The target is Integron, from Bermanella marisrubri.

Target sequence: MFRESKLKHYLFLGLLVIAANKVCAESVPVMVGGYEELDACSTLAAITERMPLFSAPNASTKVVVTMEKGTYFVICDSAIGGWSGIVFGDDLSSCGLTSPIATRKPYGGECHSGWIKSEKIEIIAG

Starting minibinder sequence: DPRKKAIKFEFLKYMNSTKLPKEEKKRRLIEALEKIFKEKGLPFEPPEDLDKVDEDYLYKILDKNPKSEKVILRALKELRSQ

Here is the predicted structure of the unmutated complex.
Amino acid sequence: MFRESKLKHYLFLGLLVIAANKVCAESVPVMVGGYEELDACSTLAAITERMPLFSAPNASTKVVVTMEKGTYFVICDSAIGGWSGIVFGDDLSSCGLTSPIATRKPYGGECHSGWIKSEKIEIIAG
Amino acid sequence: DPRKKAIKFEFLKYMNSTKLPKEEKKRRLIEALEKIFKEKGLPFEPPEDLDKVDEDYLYKILDKNPKSEKVILRALKELRSQ
């Protein structure tokens, strides 16, 4: 089962090295706003199946959170390869996106933000 | 209820996104809802007055007719594009 304390120490160190080597540091912020008189993020959508939300528009990056089927979110950004930059939370109205944001900027509010593939999305209100 | 949260989100965006007086925004929302409900053959219960038009009023409509979710969201989106 487990072994002498020396063996456990080596396995623990090895696991830490492996975990550190697997961590992709890439993080691409989701940009919001850019219009004084228009929505900060204009598209309301729902996820069509359970899937991870990634820290960058790349499936090899950190999973920020796993989204459940039917979760509503807003689309704020896009990237090459069919990626959508989104924001969601338990209450979308608490995400700081109900008023225009004049300058396009990284999302810095309380809700989750990250990247998902656009093909897994149902548009609710465009 | 995610549908109510979606309606709240779109309602707040509408109420925050224009320079129109809040009563005018509410009047236009009621007119849009009445029009779309009539087109869909759905019963529409107007509010007693414009002060009663808020997210709870919209939730009441949704509770009485769950198929009204998309109608409410469509109305709010169309009003913001005017």
């Amino acid at each position: 089962m487990f072994r002498e304390s020396k063996l456990k120490h080596y396995l623990f160190l090895g696991l830490l090295v492996i975990a550190a080597n697997k961590v992709c540091a890439e993080s691409v912020p989701v940009m919001v706003g850019g219009y004084e008189e228009l929505d900060a993020c204009s598209t309301l959508a729902a996820i069509t199946e359970r899937m991870p939300l990634f820290s960058a528009p790349n499936a090899s990056t950190k999973v920020v959170v796993t989204m459940e089927k039917g979760t509503y979110f807003v689309i704020c950004d896009s990237a090459i390869g069919g990626w959508s930059g989104i924001v969601f939370g338990d209450d979308l109205s608490s995400c700081g996106l109900t008023s225009p944001i004049a300058t396009r900027k990284p999302y810095g509010g309380e809700c989750h933000s990250g990247w998902i593939k656009s093909e897994k999305i149902e548009i609710i209100a465009g | 209820d995610p549908r109510k949260k979606a309606i709240k989100f779109e309602f707040l965006k509408y109420m925050n996104s224009t320079k129109l007086p809040k009563e005018e925004k509410k009047r236009r929302l009621i007119e849009a809802l009445e029009k779309i409900f009539k087109e869909k053959g759905l019963p529409f219960e107007p509010p007693e007055d414009l002060d009663k038009v808020d997210e709870d009023y919209l939730y009441k409509i949704l509770d009485k007719n769950p198929k009204s979710e998309k109608v409410i969201l469509r109305a709010l989106k169309e009003l913001r594009s005017q």

All structures and binding outcomes here were predicted by computation, and none was measured.

## Design 1: position 73

The predicted effect of p.Leu73His on binding was favorable. In the binder's fourth helix, leucine had rested against target Leu44, whereas histidine leaned on target Ile124. Its flat, partly polar ring may suit the edge of this hydrophobic patch. This became the working design.

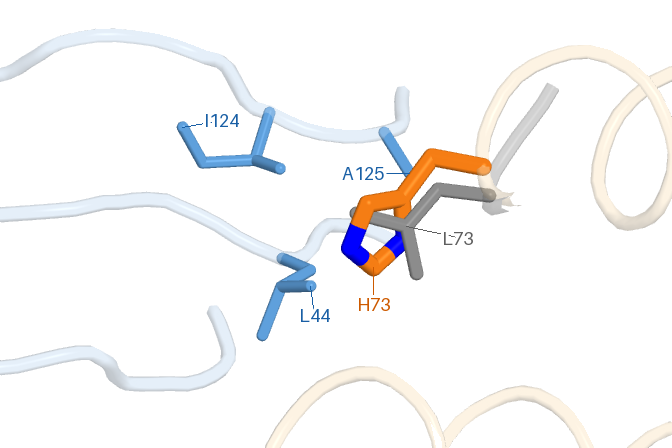
Binder p.Leu73His near target Leu44, Ile124 and Ala125, with the old side chain gray, the new one orange and target residues blue. In every panel, a dashed line is a polar contact in that particular model; only those that persist from model to model count as bonds in the text.

## Design 2: positions 12 and 17

The computed binding call for p.Leu12Glu + p.Ser17Lys was a gain. In the first helix, Glu12 preserved leucine's packing against target Thr98 and added a hydrogen bond to target Ser93. Lys17 reached the backbone of target Glu37, where serine had made no lasting contact. Either polar addition might have helped, and both were carried forward.

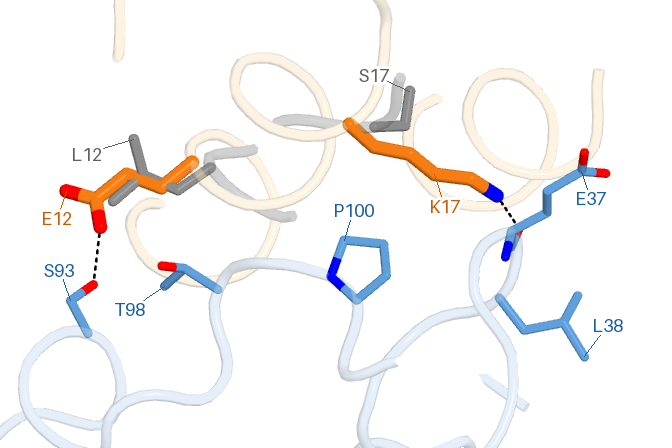
Binder p.Leu12Glu + p.Ser17Lys with target Glu37, Ser93 and Thr98.

## Design 3: position 6

For p.Ala6Leu, the predicted binding outlook was strongly negative. The first-helix alanine had nestled against target Leu44 and Tyr72, and with leucine no reliable complex emerged. The larger side chain probably crowded a close fit, and Ala6 stayed.

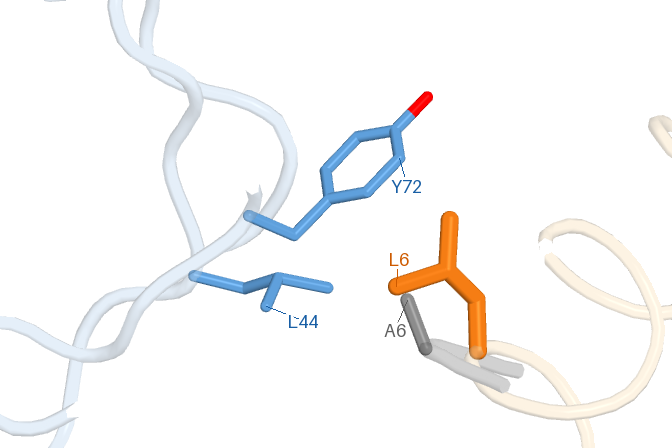
Binder p.Ala6Leu beside target Leu44 and Tyr72.

## Design 4: position 16

For the p.Asn16Ala variant, predicted affinity declined. Asparagine's amide had hydrogen-bonded from the first helix to the backbone and side chain of target Thr98. Alanine could offer nothing similar, which likely loosened the hold on that loop. The mutation was dropped.

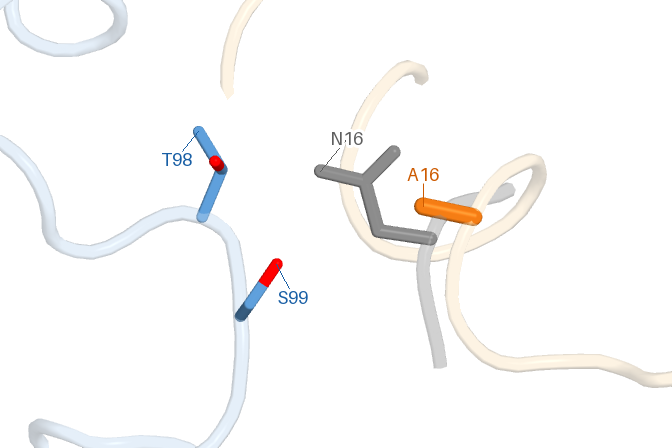
Binder p.Asn16Ala near target Thr98 and Ser99.

## Design 5: positions 17 and 80

The modelled effect of p.Lys17Val + p.Arg80Asn was severely detrimental, leaving no dependable binding arrangement. Lys17 had bonded to the backbone of target Glu37, and fourth-helix Arg80 had formed a salt bridge with target Asp39. Shorter, uncharged replacements presumably served this acidic loop poorly, though their effects could not be separated. Neither was kept.

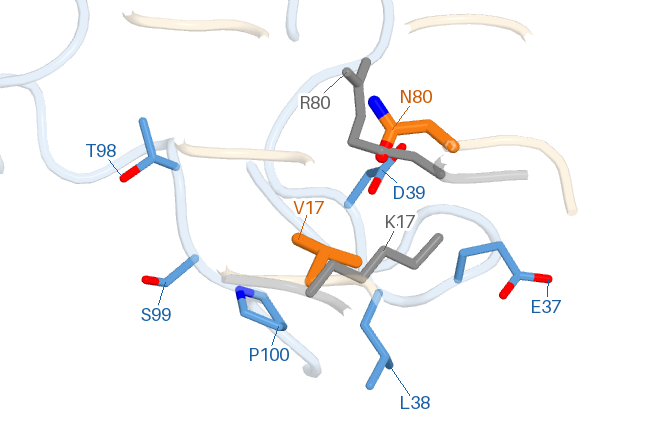
Binder p.Lys17Val + p.Arg80Asn near target Glu37 and Asp39.

## Design 6: positions 15 and 23

The predicted call for p.Met15Tyr + p.Glu23Lys was a gain in binding. Neither position, in the first and second helices respectively, touched the target consistently before or after, so contacts did not explain the result. Both mutations joined the working design.

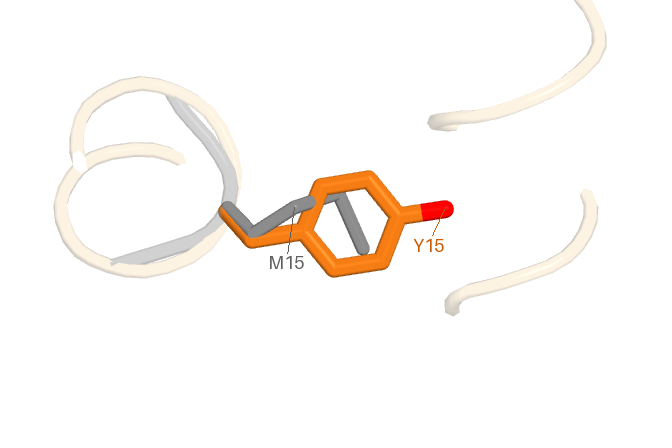
Binder p.Met15Tyr, with no target residue close enough to draw.

## Design 7: position 70

With p.Lys70Gln, the computed outlook for binding was sharply negative. The fourth-helix lysine had lain against target Ile124 and Glu122, forming a salt bridge with the latter. Glutamine made no stable contact, suggesting that this strand favors a long, positively charged partner. Lys70 remained.

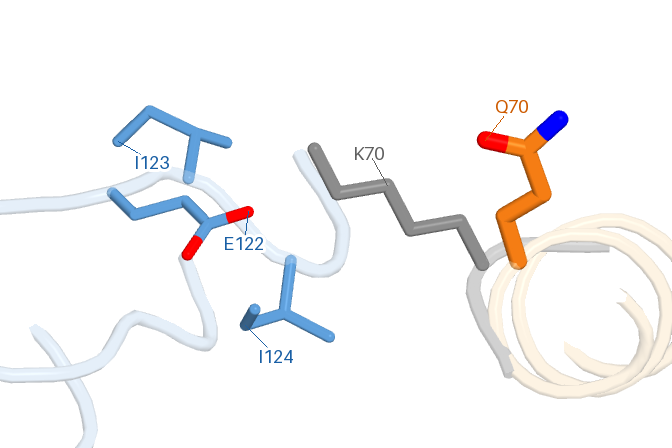
Binder p.Lys70Gln beside target Glu122 and Ile124.

## Design 8: positions 3 and 5

For p.Arg3Gly + p.Lys5Glu, modelled affinity fell steeply. At the start of the first helix, glycine gave up arginine's packing on target Tyr72. Lys5 had bonded to the backbone of target Asp90, but Glu5 met target Tyr72 instead as the binder shifted. Lost packing or repulsion near the acidic loop could have contributed, and the pair was discarded.

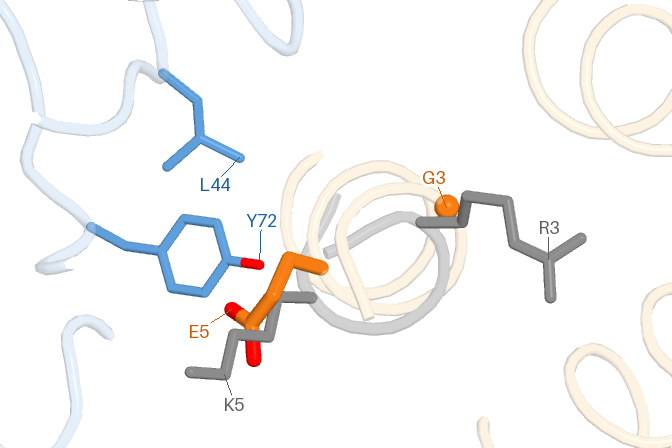
Binder p.Arg3Gly + p.Lys5Glu near target Leu44 and Tyr72, with the old binder overlaid on the new pose.

## Design 9: position 10

The effect of p.Glu10Ala on predicted binding was favorable. The first-helix glutamate had pressed against target Leu44, while alanine made no persistent contact. Removing a charge from beside a hydrophobic residue may have let the helix settle differently: binder Tyr14 gained a hydrogen bond to target Asp39, and binder Lys13 to the backbone of target Cys41. Binder Asn16 lost its bonds to target Thr98 and Ser99, so these were apparently dispensable in the new arrangement. Ala10 was carried forward.

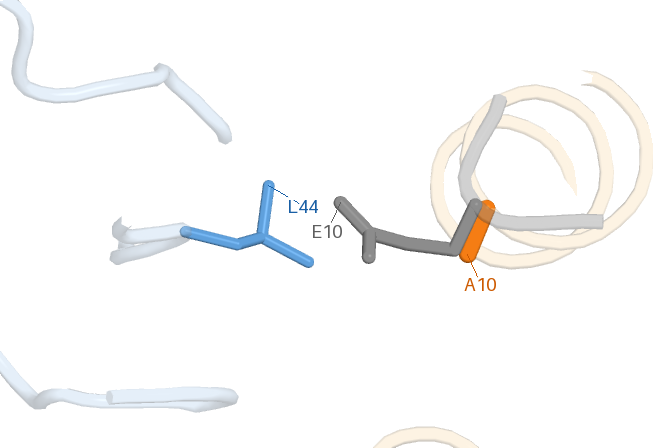
Binder p.Glu10Ala beside target Leu44.

## Design 10: positions 8 and 69

The computed call for p.Lys8Met + p.Glu69Ser was a heavy loss, with no credible docking. First-helix Lys8 had formed a salt bridge with target Asp91. Fourth-helix Glu69 had hydrogen-bonded to target Tyr72 and packed against it and Ile124. Methionine lacks the charge and serine the reach, so either could have been responsible. Both were set aside.

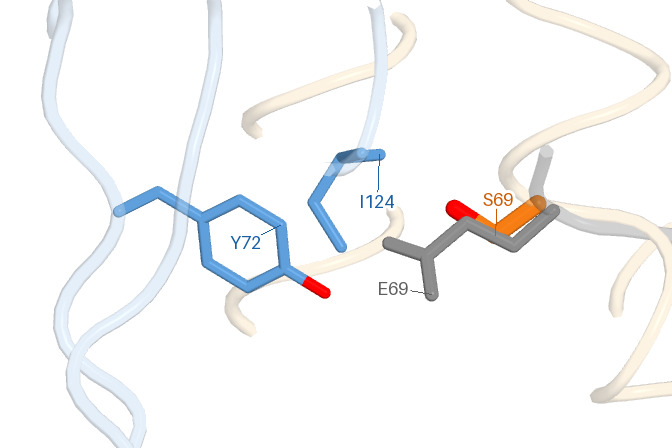
Binder p.Glu69Ser near target Tyr72 and Ile124, overlaid on the earlier design's pose.

## Design 11: positions 2 and 6

For p.Pro2Val + p.Ala6Leu, the predicted outlook was very poor. Pro2 and Ala6 had both sat against target Tyr72, and the variant found no convincing placement. Leu6 had already been damaging alone, so little could be learned about valine. Neither was retained.

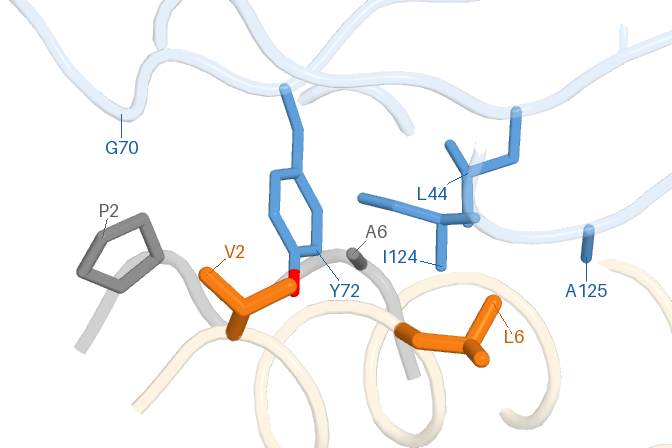
Binder p.Pro2Val + p.Ala6Leu near target Leu44, Tyr72 and Ile124.

## Design 12: positions 3 and 9

For the p.Arg3Phe + p.Phe9His variant, expected affinity dropped sharply, and no reliable complex formed. Arg3 had packed on target Tyr72, while first-helix Phe9 had nestled among target Val74, Leu92, Leu97 and Thr98. A smaller, more polar ring plausibly suited that largely hydrophobic pocket less well, although the change at position 3 could also have mattered. The working design stood.

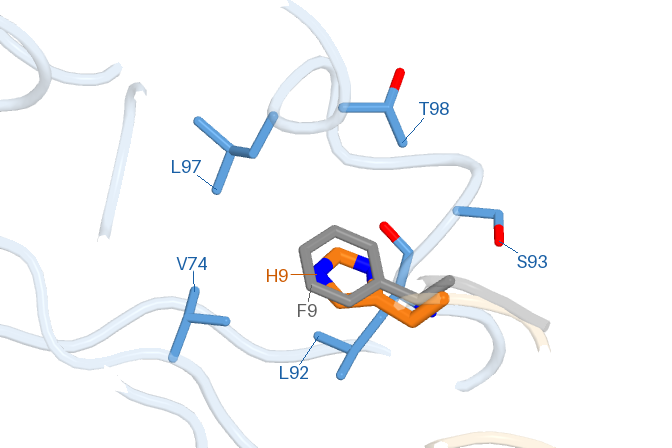
Binder p.Phe9His among target Val74, Leu92, Leu97 and Thr98, overlaid on the earlier design's pose.

## Design 13: position 69

The predicted effect of p.Glu69Arg was strongly detrimental, and the binder's placement became uncertain. Arginine replaced a carboxylate bonded to target Tyr72 with a bulkier, positive group that donates hydrogen bonds rather than accepting them. That mismatch may explain the loss. Glu69 stayed.

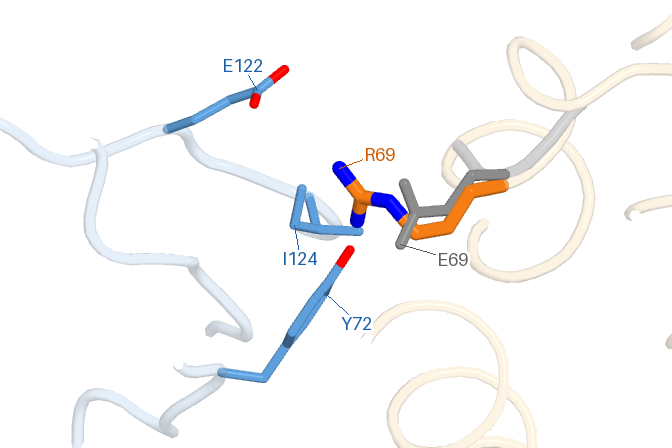
Binder p.Glu69Arg near target Tyr72, Glu122 and Ile124, overlaid on the earlier design's pose.

## Design 14: position 3

The modelled binding call for p.Arg3Gln was a large loss. Glutamine still packed on target Tyr72, but other contacts slipped, including binder Glu69 with target Ile124 and binder His73 with target Ala125. Arginine's flat, charged tip may sit better against the aromatic ring, though the local contacts did not account for so big a drop. Arg3 was kept.

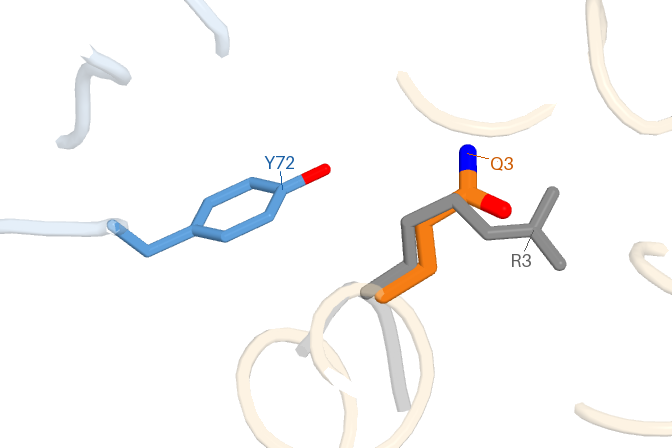
Binder p.Arg3Gln beside target Tyr72.

## Design 15: positions 5 and 12

The predicted outlook for p.Lys5Asn + p.Glu12His was neutral. Asn5 maintained lysine's hydrogen bond to the backbone of target Asp90 and also reached that of target Leu92. His12 packed on target Thr98 as glutamate had. Preserving these roles may have been enough to break even, and the working design was unchanged.

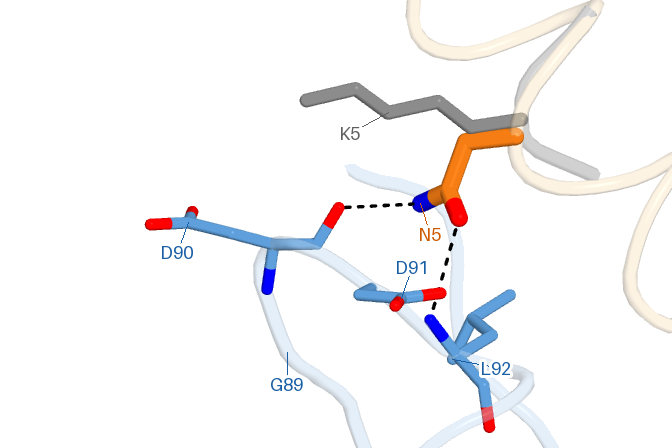
Binder p.Lys5Asn near target Asp90, Asp91 and Leu92.

## Design 16: positions 6 and 14

For p.Ala6Leu + p.Tyr14Ala, computed affinity declined steeply. This time Leu6 found a place against target Leu44, Tyr72 and Ile124, but binder Glu69 lost its packing on that tyrosine. Ala14 gave up Tyr14's hydrogen bond and packing with target Asp39. Leucine's extra contacts may have come at its neighbors' expense, though either mutation could have hurt. Both were dropped.

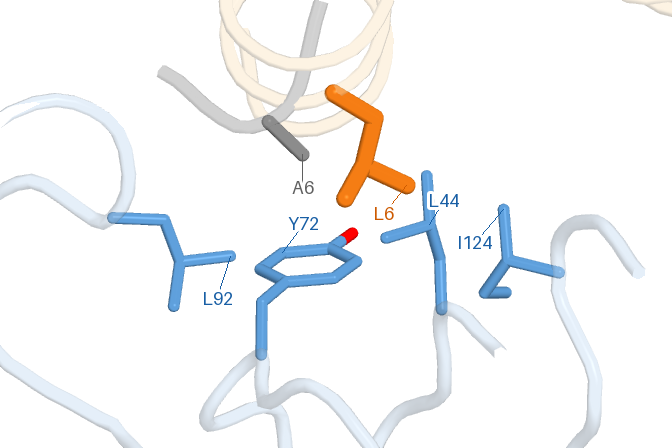
Binder p.Ala6Leu among target Leu44, Tyr72, Leu92 and Ile124.

## Design 17: positions 69 and 80

The expected effect of p.Glu69Ser + p.Arg80Lys was highly detrimental, with no trustworthy complex. Serine was probably too short to replace Glu69 at target Tyr72. Lysine preserved the charge of Arg80, which had paired with target Asp39 and leaned on target Pro100, but its own effect could not be isolated. Neither was adopted.

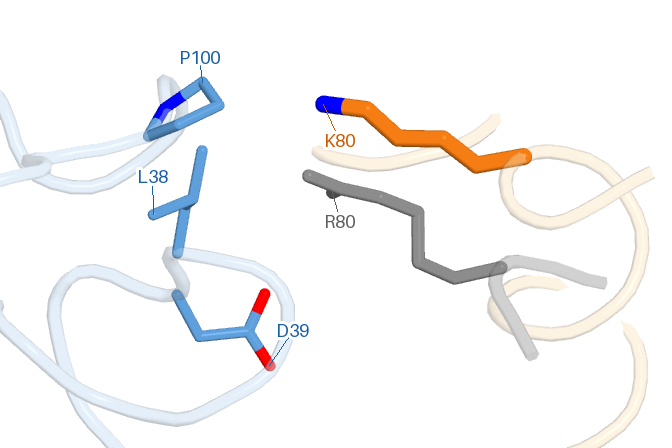
Binder p.Arg80Lys near target Leu38, Asp39 and Pro100.

## Design 18: positions 17 and 69

The predicted call for p.Lys17Leu + p.Glu69Leu was a major loss, with the binding arrangement unresolved. In the working design, Lys17 by now hydrogen-bonded to target Thr98 and Ser99, and Glu69 to target Tyr72. Leucine's side chain cannot make such bonds, a likely cost at either site. The pair was discarded.

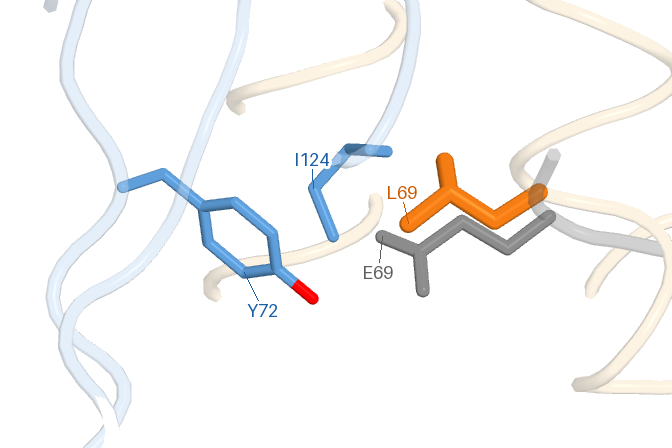
Binder p.Glu69Leu beside target Tyr72 and Ile124.

## Design 19: position 69

For p.Glu69Gln, the modelled binding outlook was strongly negative, and no well-defined complex emerged. Glutamine nearly matches glutamate in shape and can still hydrogen-bond. The result therefore suggested that the negative charge itself mattered beside target Tyr72, consistent with every other replacement here. Glu69 remained.

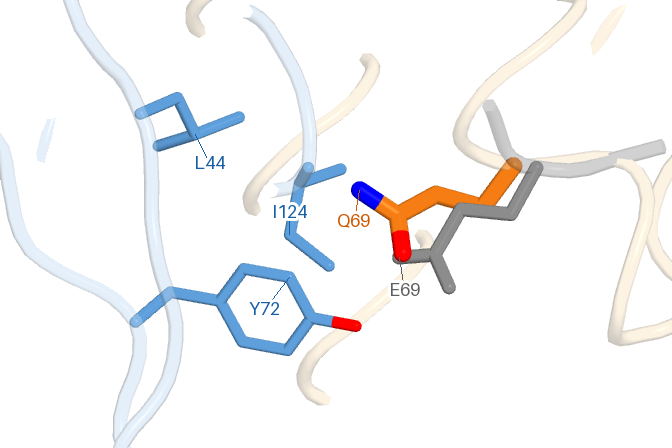
Binder p.Glu69Gln near target Leu44, Tyr72 and Ile124, overlaid on the earlier design's pose.

## The resulting design

The best design was Design 9, carrying p.Glu10Ala + p.Leu12Glu + p.Met15Tyr + p.Ser17Lys + p.Glu23Lys + p.Leu73His. It was predicted to bind far better than the starting minibinder, through a confidently modelled interface.

Final sequence: DPRKKAIKFAFEKYYNKTKLPKKEKKRRLIEALEKIFKEKGLPFEPPEDLDKVDEDYLYKILDKNPKSEKVIHRALKELRSQ

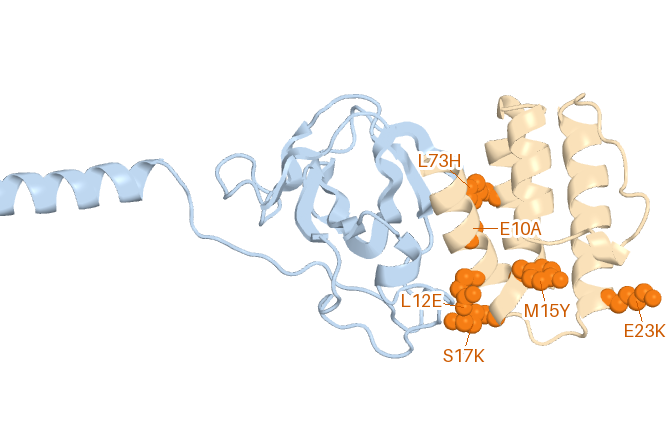
The whole final complex, with the target pale blue, the binder pale orange and side chains that differ from the start as orange spheres.

## What this target wants

The predictions favored a binder that met the target with its first and fourth helices. Around target Tyr72, Leu44 and Ile124, they favored arginine at binder position 3, small alanines at 6 and 10, glutamate at 69 and histidine at 73. Binder Lys70 supplied reach and positive charge for target Glu122.

Other features had less direct support, having changed only in pairs. Binder Phe9 filled the hydrophobic pocket at target Val74, Leu92 and Leu97. Binder Lys8 paired with target Asp91, Tyr14 and Arg80 engaged target Asp39, and Lys17 bonded to the target's Thr98 and Ser99 loop. Binder positions 5 and 12 tolerated a joint swap to polar residues that preserved their contacts.

The predictions argued most clearly against leucine's bulk at position 6 and against removing the charge at 3, 69 or 70, even with a replacement as mild as glutamine.